The target is bacterial thioredoxin.

Target sequence: MSHAIPKVTDAEFPGMVLGGGRPSVVDFWATWCAPCRQLDGILEEMARSYEGKISFYKVDVNESAGTASRYAVRSIPTLLFFDGGEVVDQAVGAISREDIEEKLRQLAAGG

Starting nanobody, numbered sequentially along the chain: EVQLVESGGGLVQTGGSLRLSCTASGSISNFISMGWYRQVPGTQYELVAGILRSGITNYEDSVKGRFTISRDNAKNTLYLQMNSLKPEDTGMYYCAGWREGEEGFSWGQGTQVTVSS

A model of the two together, with the target as the first chain:
Amino acid sequence: MSHAIPKVTDAEFPGMVLGGGRPSVVDFWATWCAPCRQLDGILEEMARSYEGKISFYKVDVNESAGTASRYAVRSIPTLLFFDGGEVVDQAVGAISREDIEEKLRQLAAGG
Amino acid sequence: EVQLVESGGGLVQTGGSLRLSCTASGSISNFISMGWYRQVPGTQYELVAGILRSGITNYEDSVKGRFTISRDNAKNTLYLQMNSLKPEDTGMYYCAGWREGEEGFSWGQGTQVTVSS
Repeated sequence: MSHAIPKVTDAEFPGMVLGGGRPSVVDFWATWCAPCRQLDGILEEMARSYEGKISFYKVDVNESAGTASRYAVRSIPTLLFFDGGEVVDQAVGAISREDIEEKLRQLAAGG
Repeated sequence: EVQLVESGGGLVQTGGSLRLSCTASGSISNFISMGWYRQVPGTQYELVAGILRSGITNYEDSVKGRFTISRDNAKNTLYLQMNSLKPEDTGMYYCAGWREGEEGFSWGQGTQVTVSS
């Protein structure tokens, strides 16, 4: 059973990410980014664990450069953590599973 | 519609410091992101340091630990503290930001930073 994380375009981003009712995590990636593939498995696992509590999305920085620019995303992979329409945390570069898990616990706890 | 005006550039020797300021004609509290950009010769601006409305910052690797971006919403001003300057930091520095609901970024006109040996 696949829990593929949906891709979100520049046009969809405001409605899906900012207008959703839940905290969300956005994975900024590109097809040429080898470290991003390592992150995919971790994020798919976490999306299953937080189903109904945290929404997960992917933004392809080549297809949706506007969103990456608007949020000052400098390098990939970058995870941005959203709550209430605001970015409340980030993880950049060599992102460990433990770091992701801690940030998700904090996001789900009310944060 | 919000105008951004940079100041604080100038000539400084290697190892010196400068503080750049970017003053807005209106409130900066509605900018989701703001940043300092340096123009890459020939094509495009590169983000040197960025700050989100939430306070989260991002830096180009070559400036980490030397540059600090900050914003003062009460004064409608964005700052870049530049320490331990190197000749490679020489360039035209631009302030820019993106306001919620606007299609494009607001840009300043730039301030020159020149670092001599």

Every structure and outcome here is a model's prediction, not a laboratory measurement.

## Candidate 1: positions 54 and 103

For S54→N/E103→L, the model expects binding to fall. In the starting design, our first reference, S54 in CDR2 hydrogen-bonds to the backbone of target V87, while E103 in CDR3 only grazes target R70. The variant cannot be placed reliably, and we cannot tell which swap is responsible.

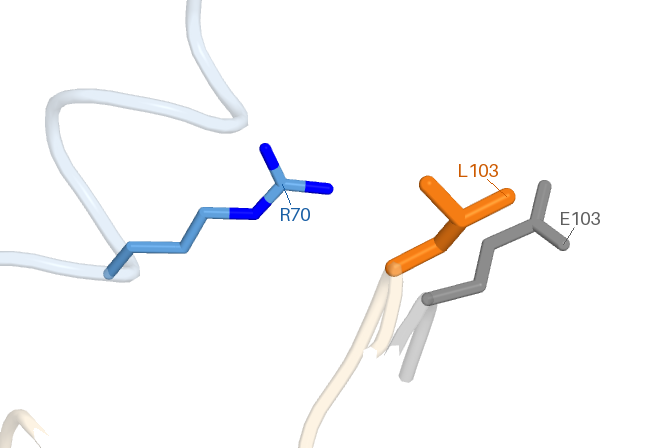
E103→L is overlaid on the reference pose near target R70, with the old side chain gray, the new one orange and target residues blue. These views use one predicted model apiece and draw its polar contacts as dashes; the text follows the consensus of the predictions, so the two can differ.

## Candidate 2: position 32

The I32→F variant is predicted to engage the target far less strongly than the reference. I32 in CDR1 rests against target Y71. Two aromatic rings can pair well, yet no dependable pose emerges with phenylalanine, perhaps because its rigid ring does not fit here.

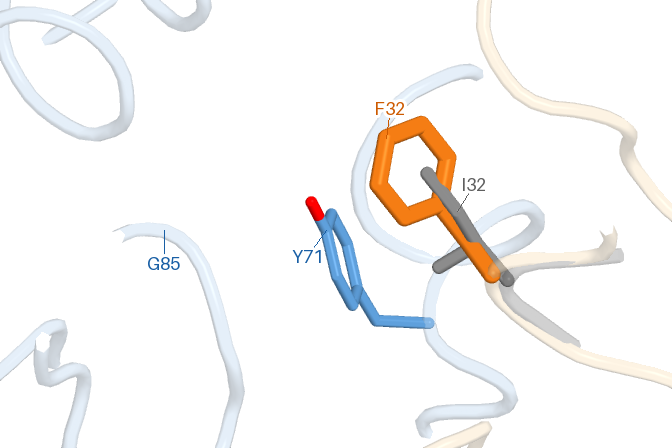
I32→F is shown with target Y71 and G85.

## Candidate 3: position 105

Predicted binding with F105→P holds about level. F105 in CDR3 lies against target S69 and R70. Proline keeps no consistent contact, but the binder's W98 now reaches target S69, which may compensate. The ring at 105 seems dispensable, though the reference stays unchanged.

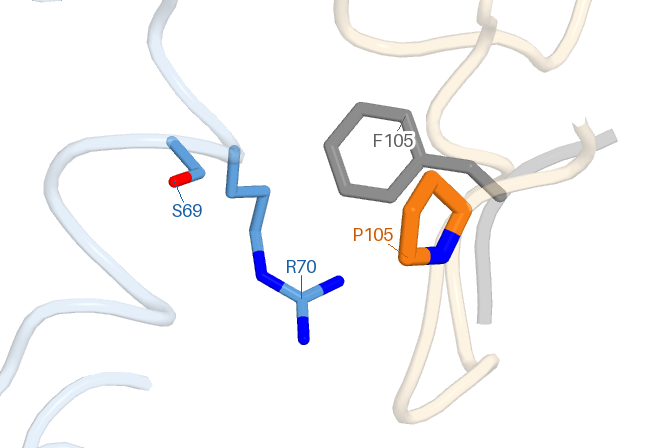
F105→P is shown with target S69 and R70.

## Candidate 4: position 54

Bottom line on S54→F: much poorer predicted binding. Phenylalanine lacks the hydroxyl that serine can offer the backbone of target V87, and the model finds no convincing pose. A bulky, nonpolar ring may be a poor match for this spot on the target's strand.

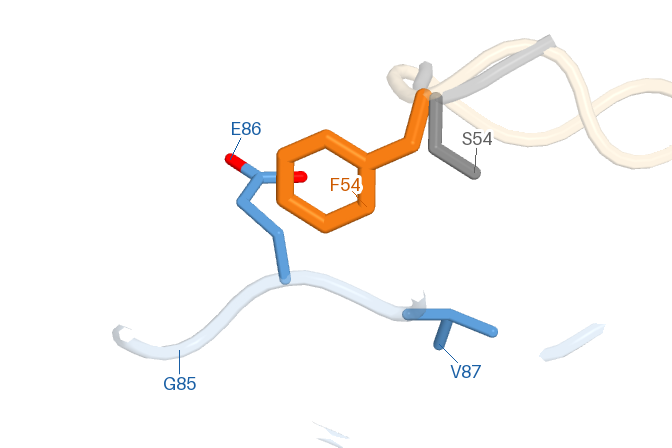
S54→F is overlaid on the reference pose near target G85, E86 and V87.

## Candidate 5: position 33

The computed affinity conferred by S33→N trails that of the reference. S33 in CDR1 hydrogen-bonds to the backbone of target R70. Asparagine can also form hydrogen bonds, but the variant's placement is uncertain. Plausibly, this contact depends on serine's short reach.

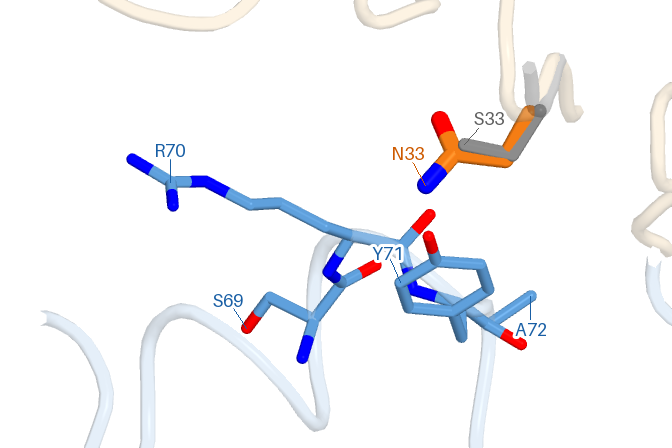
S33→N is overlaid on the reference pose near target S69, R70, Y71 and A72.

## Candidate 6: positions 54 and 58

With S54→K/N58→Q installed, the nanobody is predicted to be a superior binder. Position 54 trades its hydrogen bond to target V87 for packing against target E86, whose negative charge may suit lysine.

N58, also in CDR2, hydrogen-bonds to target Q90 and the A72 backbone. Q58 keeps the Q90 bond and gives up A72, instead touching target V73 and bonding to T78 and the backbone of R74 and S75. The binder's framework E60 also gains a salt bridge to target R74. This wider polar network could explain the gain, though neither swap is isolated. Both carry forward as the new reference.

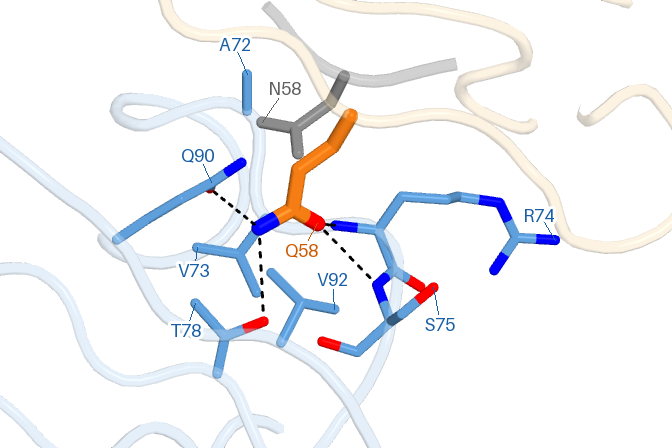
N58→Q is shown with target A72, V73, R74, S75, T78, Q90 and V92.

## Candidate 7: positions 56 and 58

For I56→F/Q58→N, the model expects binding to rise sharply. F56 in CDR2 covers the same target strand as isoleucine, V87 through Q90, and its broad ring may bury that surface more fully. The restored N58 retains glutamine's contacts except the bond to target Q90. The binder's D61 and K64 add hydrogen bonds to target S75.

Notice that N58 has different partners than at the start: a residue's contacts depend on its surroundings. The swaps share the credit, and this candidate becomes the reference.

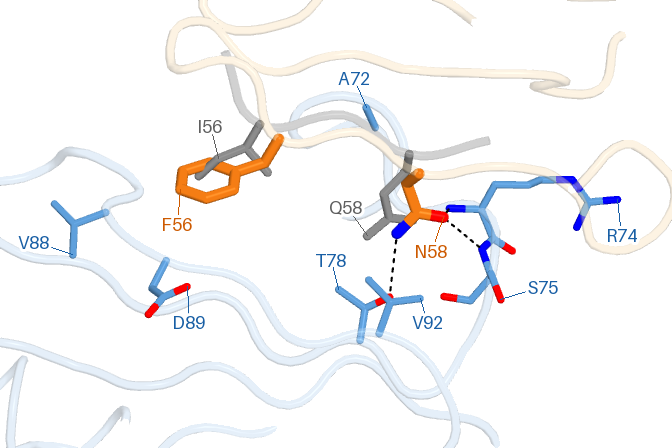
I56→F/Q58→N is shown with target A72, R74, S75, T78, V88, D89 and V92.

## Candidate 8: positions 32 and 33

The I32→Y/S33→F variant engages the target far more weakly than the reference in the prediction. Two large rings replace the residues that pack against target Y71 and bond to the R70 backbone, and no reliable pose results. Crowding in CDR1 would fit candidates 2 and 5, but either swap could be the cause.

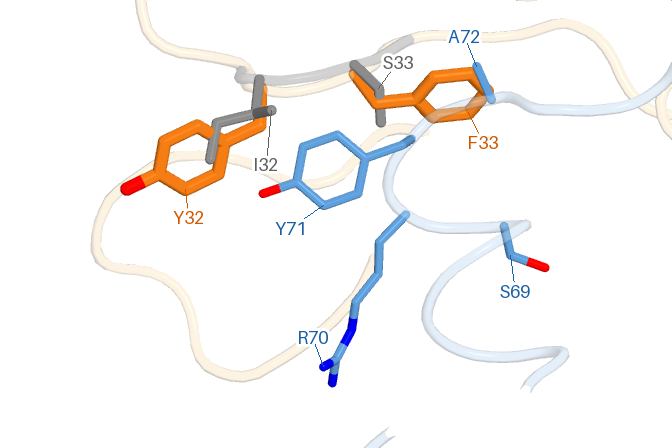
I32→Y/S33→F is overlaid on the reference pose near target S69, R70, Y71 and A72.

## Candidate 9: position 105

Modelled binding with F105→K improves. Lysine replaces the ring's packing against target S69 and R70 with a hydrogen bond to S69. Elsewhere on the binder, W98 reaches target S69 and S33 settles against target Y71, while K64 loses its bond to target S75. Since proline here makes little difference, the benefit probably reflects the new polar contact more than removal of the ring. K105 joins the reference.

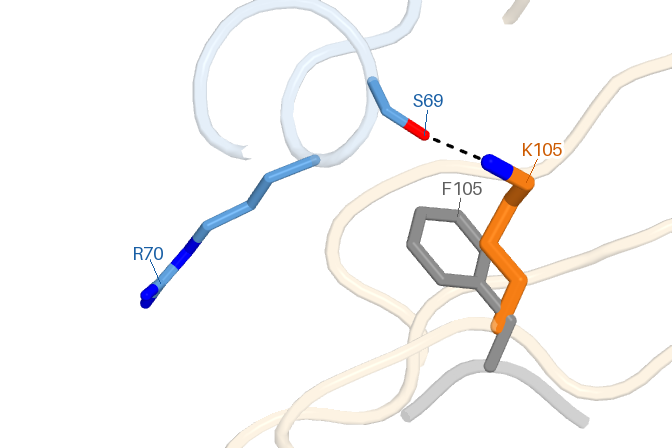
F105→K is shown with target S69 and R70.

## Candidate 10: positions 33 and 59

Bottom line on S33→K/Y59→I: far poorer computed binding, with no trustworthy pose. S33 contacts both target R70 and Y71, whereas Y59 in CDR2 only brushes target R74 and S75. A long, positive lysine beside target R70 is the likelier culprit, although Y59 could help support its own loop.

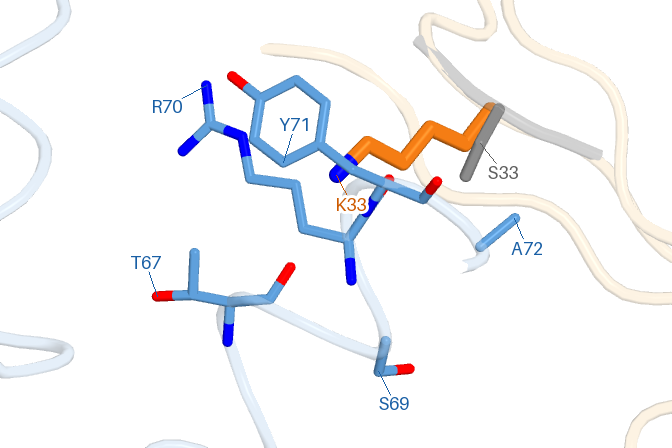
S33→K is overlaid on the reference pose near target T67, S69, R70, Y71 and A72.

## Candidate 11: position 53

The predicted affinity conferred by R53→M falls far below that of the reference. R53 in CDR2 forms a salt bridge with target E86. Methionine is long but uncharged, and the model cannot settle on a pose. This suggests that a positive charge helps beside this acidic part of the target.

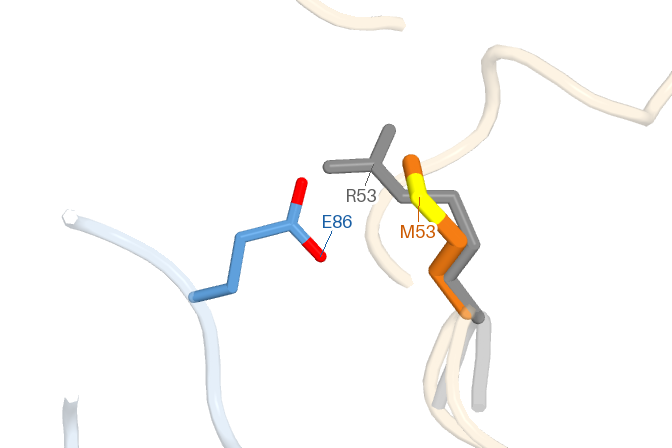
R53→M is overlaid on the reference pose near target E86.

## Candidate 12: positions 56 and 58

With F56→D/N58→D installed, the nanobody is expected to be a far inferior binder. The pose changes: D56 finds no stable partner, and D58 leaves target V73, R74, S75 and T78 for a salt bridge with target R70. Aspartate at 56 lacks the ring's packing surface and may be repelled by target D89. At 58, it cannot donate hydrogen bonds as an amide does. One new salt bridge apparently cannot repay these losses.

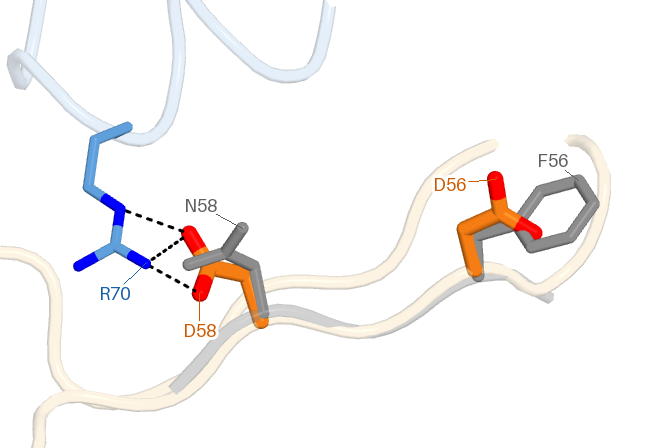
F56→D/N58→D is shown near target R70, with the previous binder overlaid on the new pose.

## Candidate 13: position 33

For S33→G, the model expects binding to fall steeply, and offers no credible pose. Glycine removes the side chain that meets target Y71 and the R70 backbone, and it may loosen CDR1. Smallness alone is therefore not enough: the position seems to need serine's hydroxyl as well as its size.

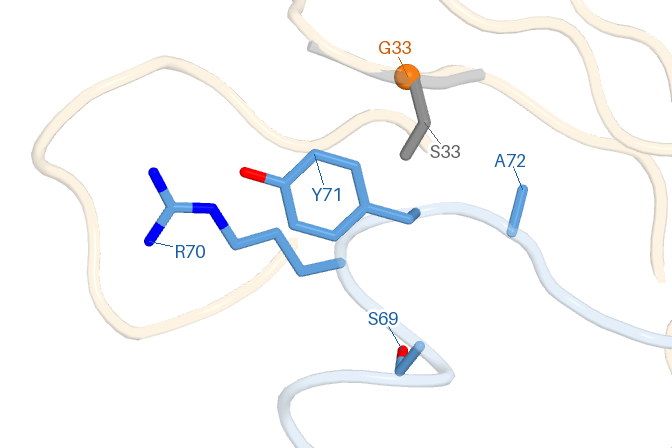
S33→G is overlaid on the reference pose near target S69, R70, Y71 and A72.

## Candidate 14: positions 51 and 54

The I51→L/K54→R variant is computed to engage the target much less strongly than the reference, and its placement is unresolved. Both CDR2 residues make only glancing contact in the reference, I51 with target A72 and K54 with target E86, V87 and V88. Those contacts do not explain such a large loss from two conservative swaps.

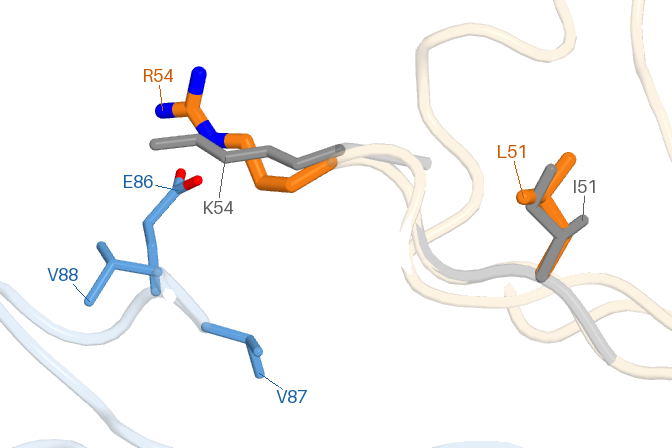
I51→L/K54→R is overlaid on the reference pose near target E86, V87 and V88.

## Candidate 15: positions 32 and 98

Expected binding with I32→L/W98→F stays about the same. L32 keeps the packing against target Y71 and adds R70, while F98 in CDR3 covers target S69 and R70 as tryptophan does. The backbones of binder E102 and E103 gain hydrogen bonds to target R70.

Against that, binder S33 stops packing against target Y71, N58 against target R74, and R53 loses its salt bridge to target E86. Gains and losses appear to cancel, so that bridge may not be essential in every context. The reference is retained.

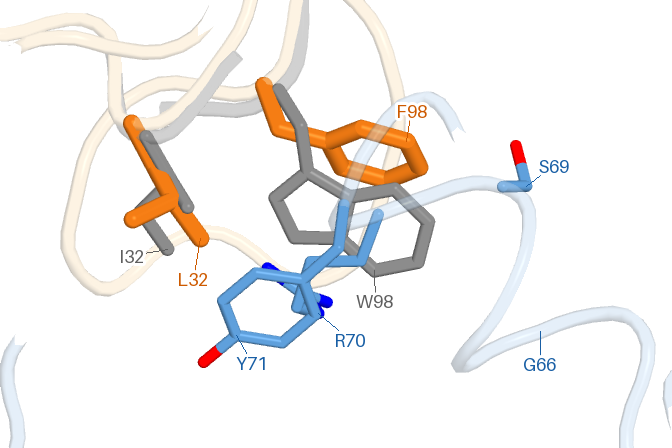
I32→L/W98→F is shown with target G66, S69, R70 and Y71.

## Candidate 16: positions 53 and 54

Bottom line on R53→I/K54→R: much weaker predicted binding, with no dependable pose. Isoleucine cannot reproduce R53's salt bridge to target E86, and arginine at the lightly engaged position 54 does not rescue it. The loss echoes R53→M, but K54→R also appears in candidate 14, so either swap may contribute.

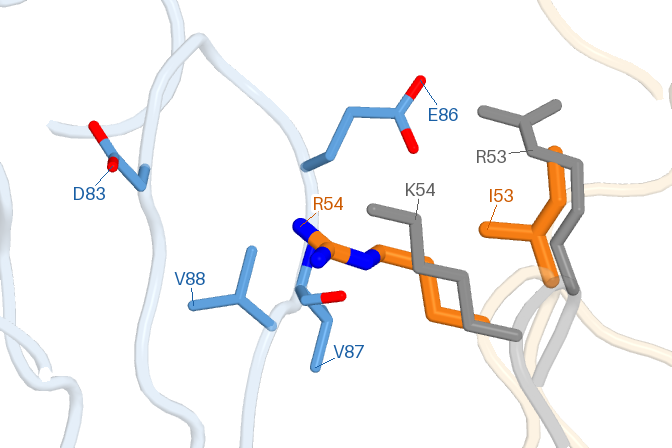
R53→I/K54→R is overlaid on the reference pose near target D83, E86, V87 and V88.

## What this target wants

The best design is candidate 9, which differs from the start by S54→K/I56→F/F105→K. It has a confidently modelled interface and far better predicted binding than the starting nanobody.

Final sequence: EVQLVESGGGLVQTGGSLRLSCTASGSISNFISMGWYRQVPGTQYELVAGILRKGFTNYEDSVKGRFTISRDNAKNTLYLQMNSLKPEDTGMYYCAGWREGEEGKSWGQGTQVTVSS

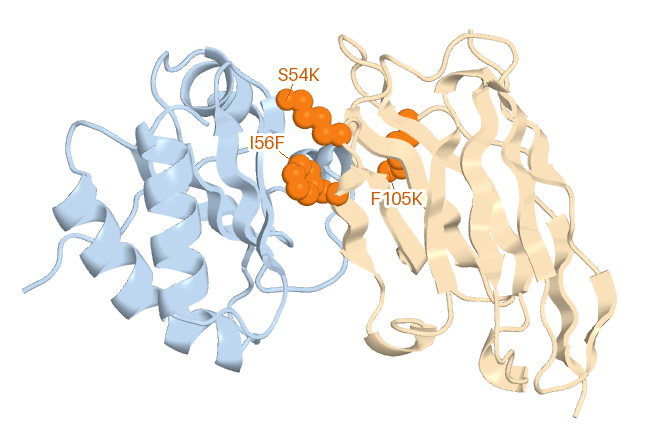
The final complex shows the target in pale blue, the binder in pale orange and side chains that differ from the start as orange spheres.

Along the target's E86–Q90 strand, the predictions favor arginine at binder position 53 and a broad hydrophobic side chain at 56, with lysine accepted at 54. Binder L52 bridges target Y71 and V87, and the T57 backbone bonds to target Q90. At the target's A72–S75 loop, they favor a neutral amide at binder position 58, supported by framework L47, E60 and D61, which are never varied.

Around target S69–Y71, the predictions favor an aliphatic residue at binder position 32, serine at 33, an aromatic ring at 98 and lysine at 105.

They argue against rings at binder positions 32 and 54, replacing S33, removing the charge at 53, and placing aspartates at both 56 and 58. Arginine at 54 is also suspect, although it is never tested alone.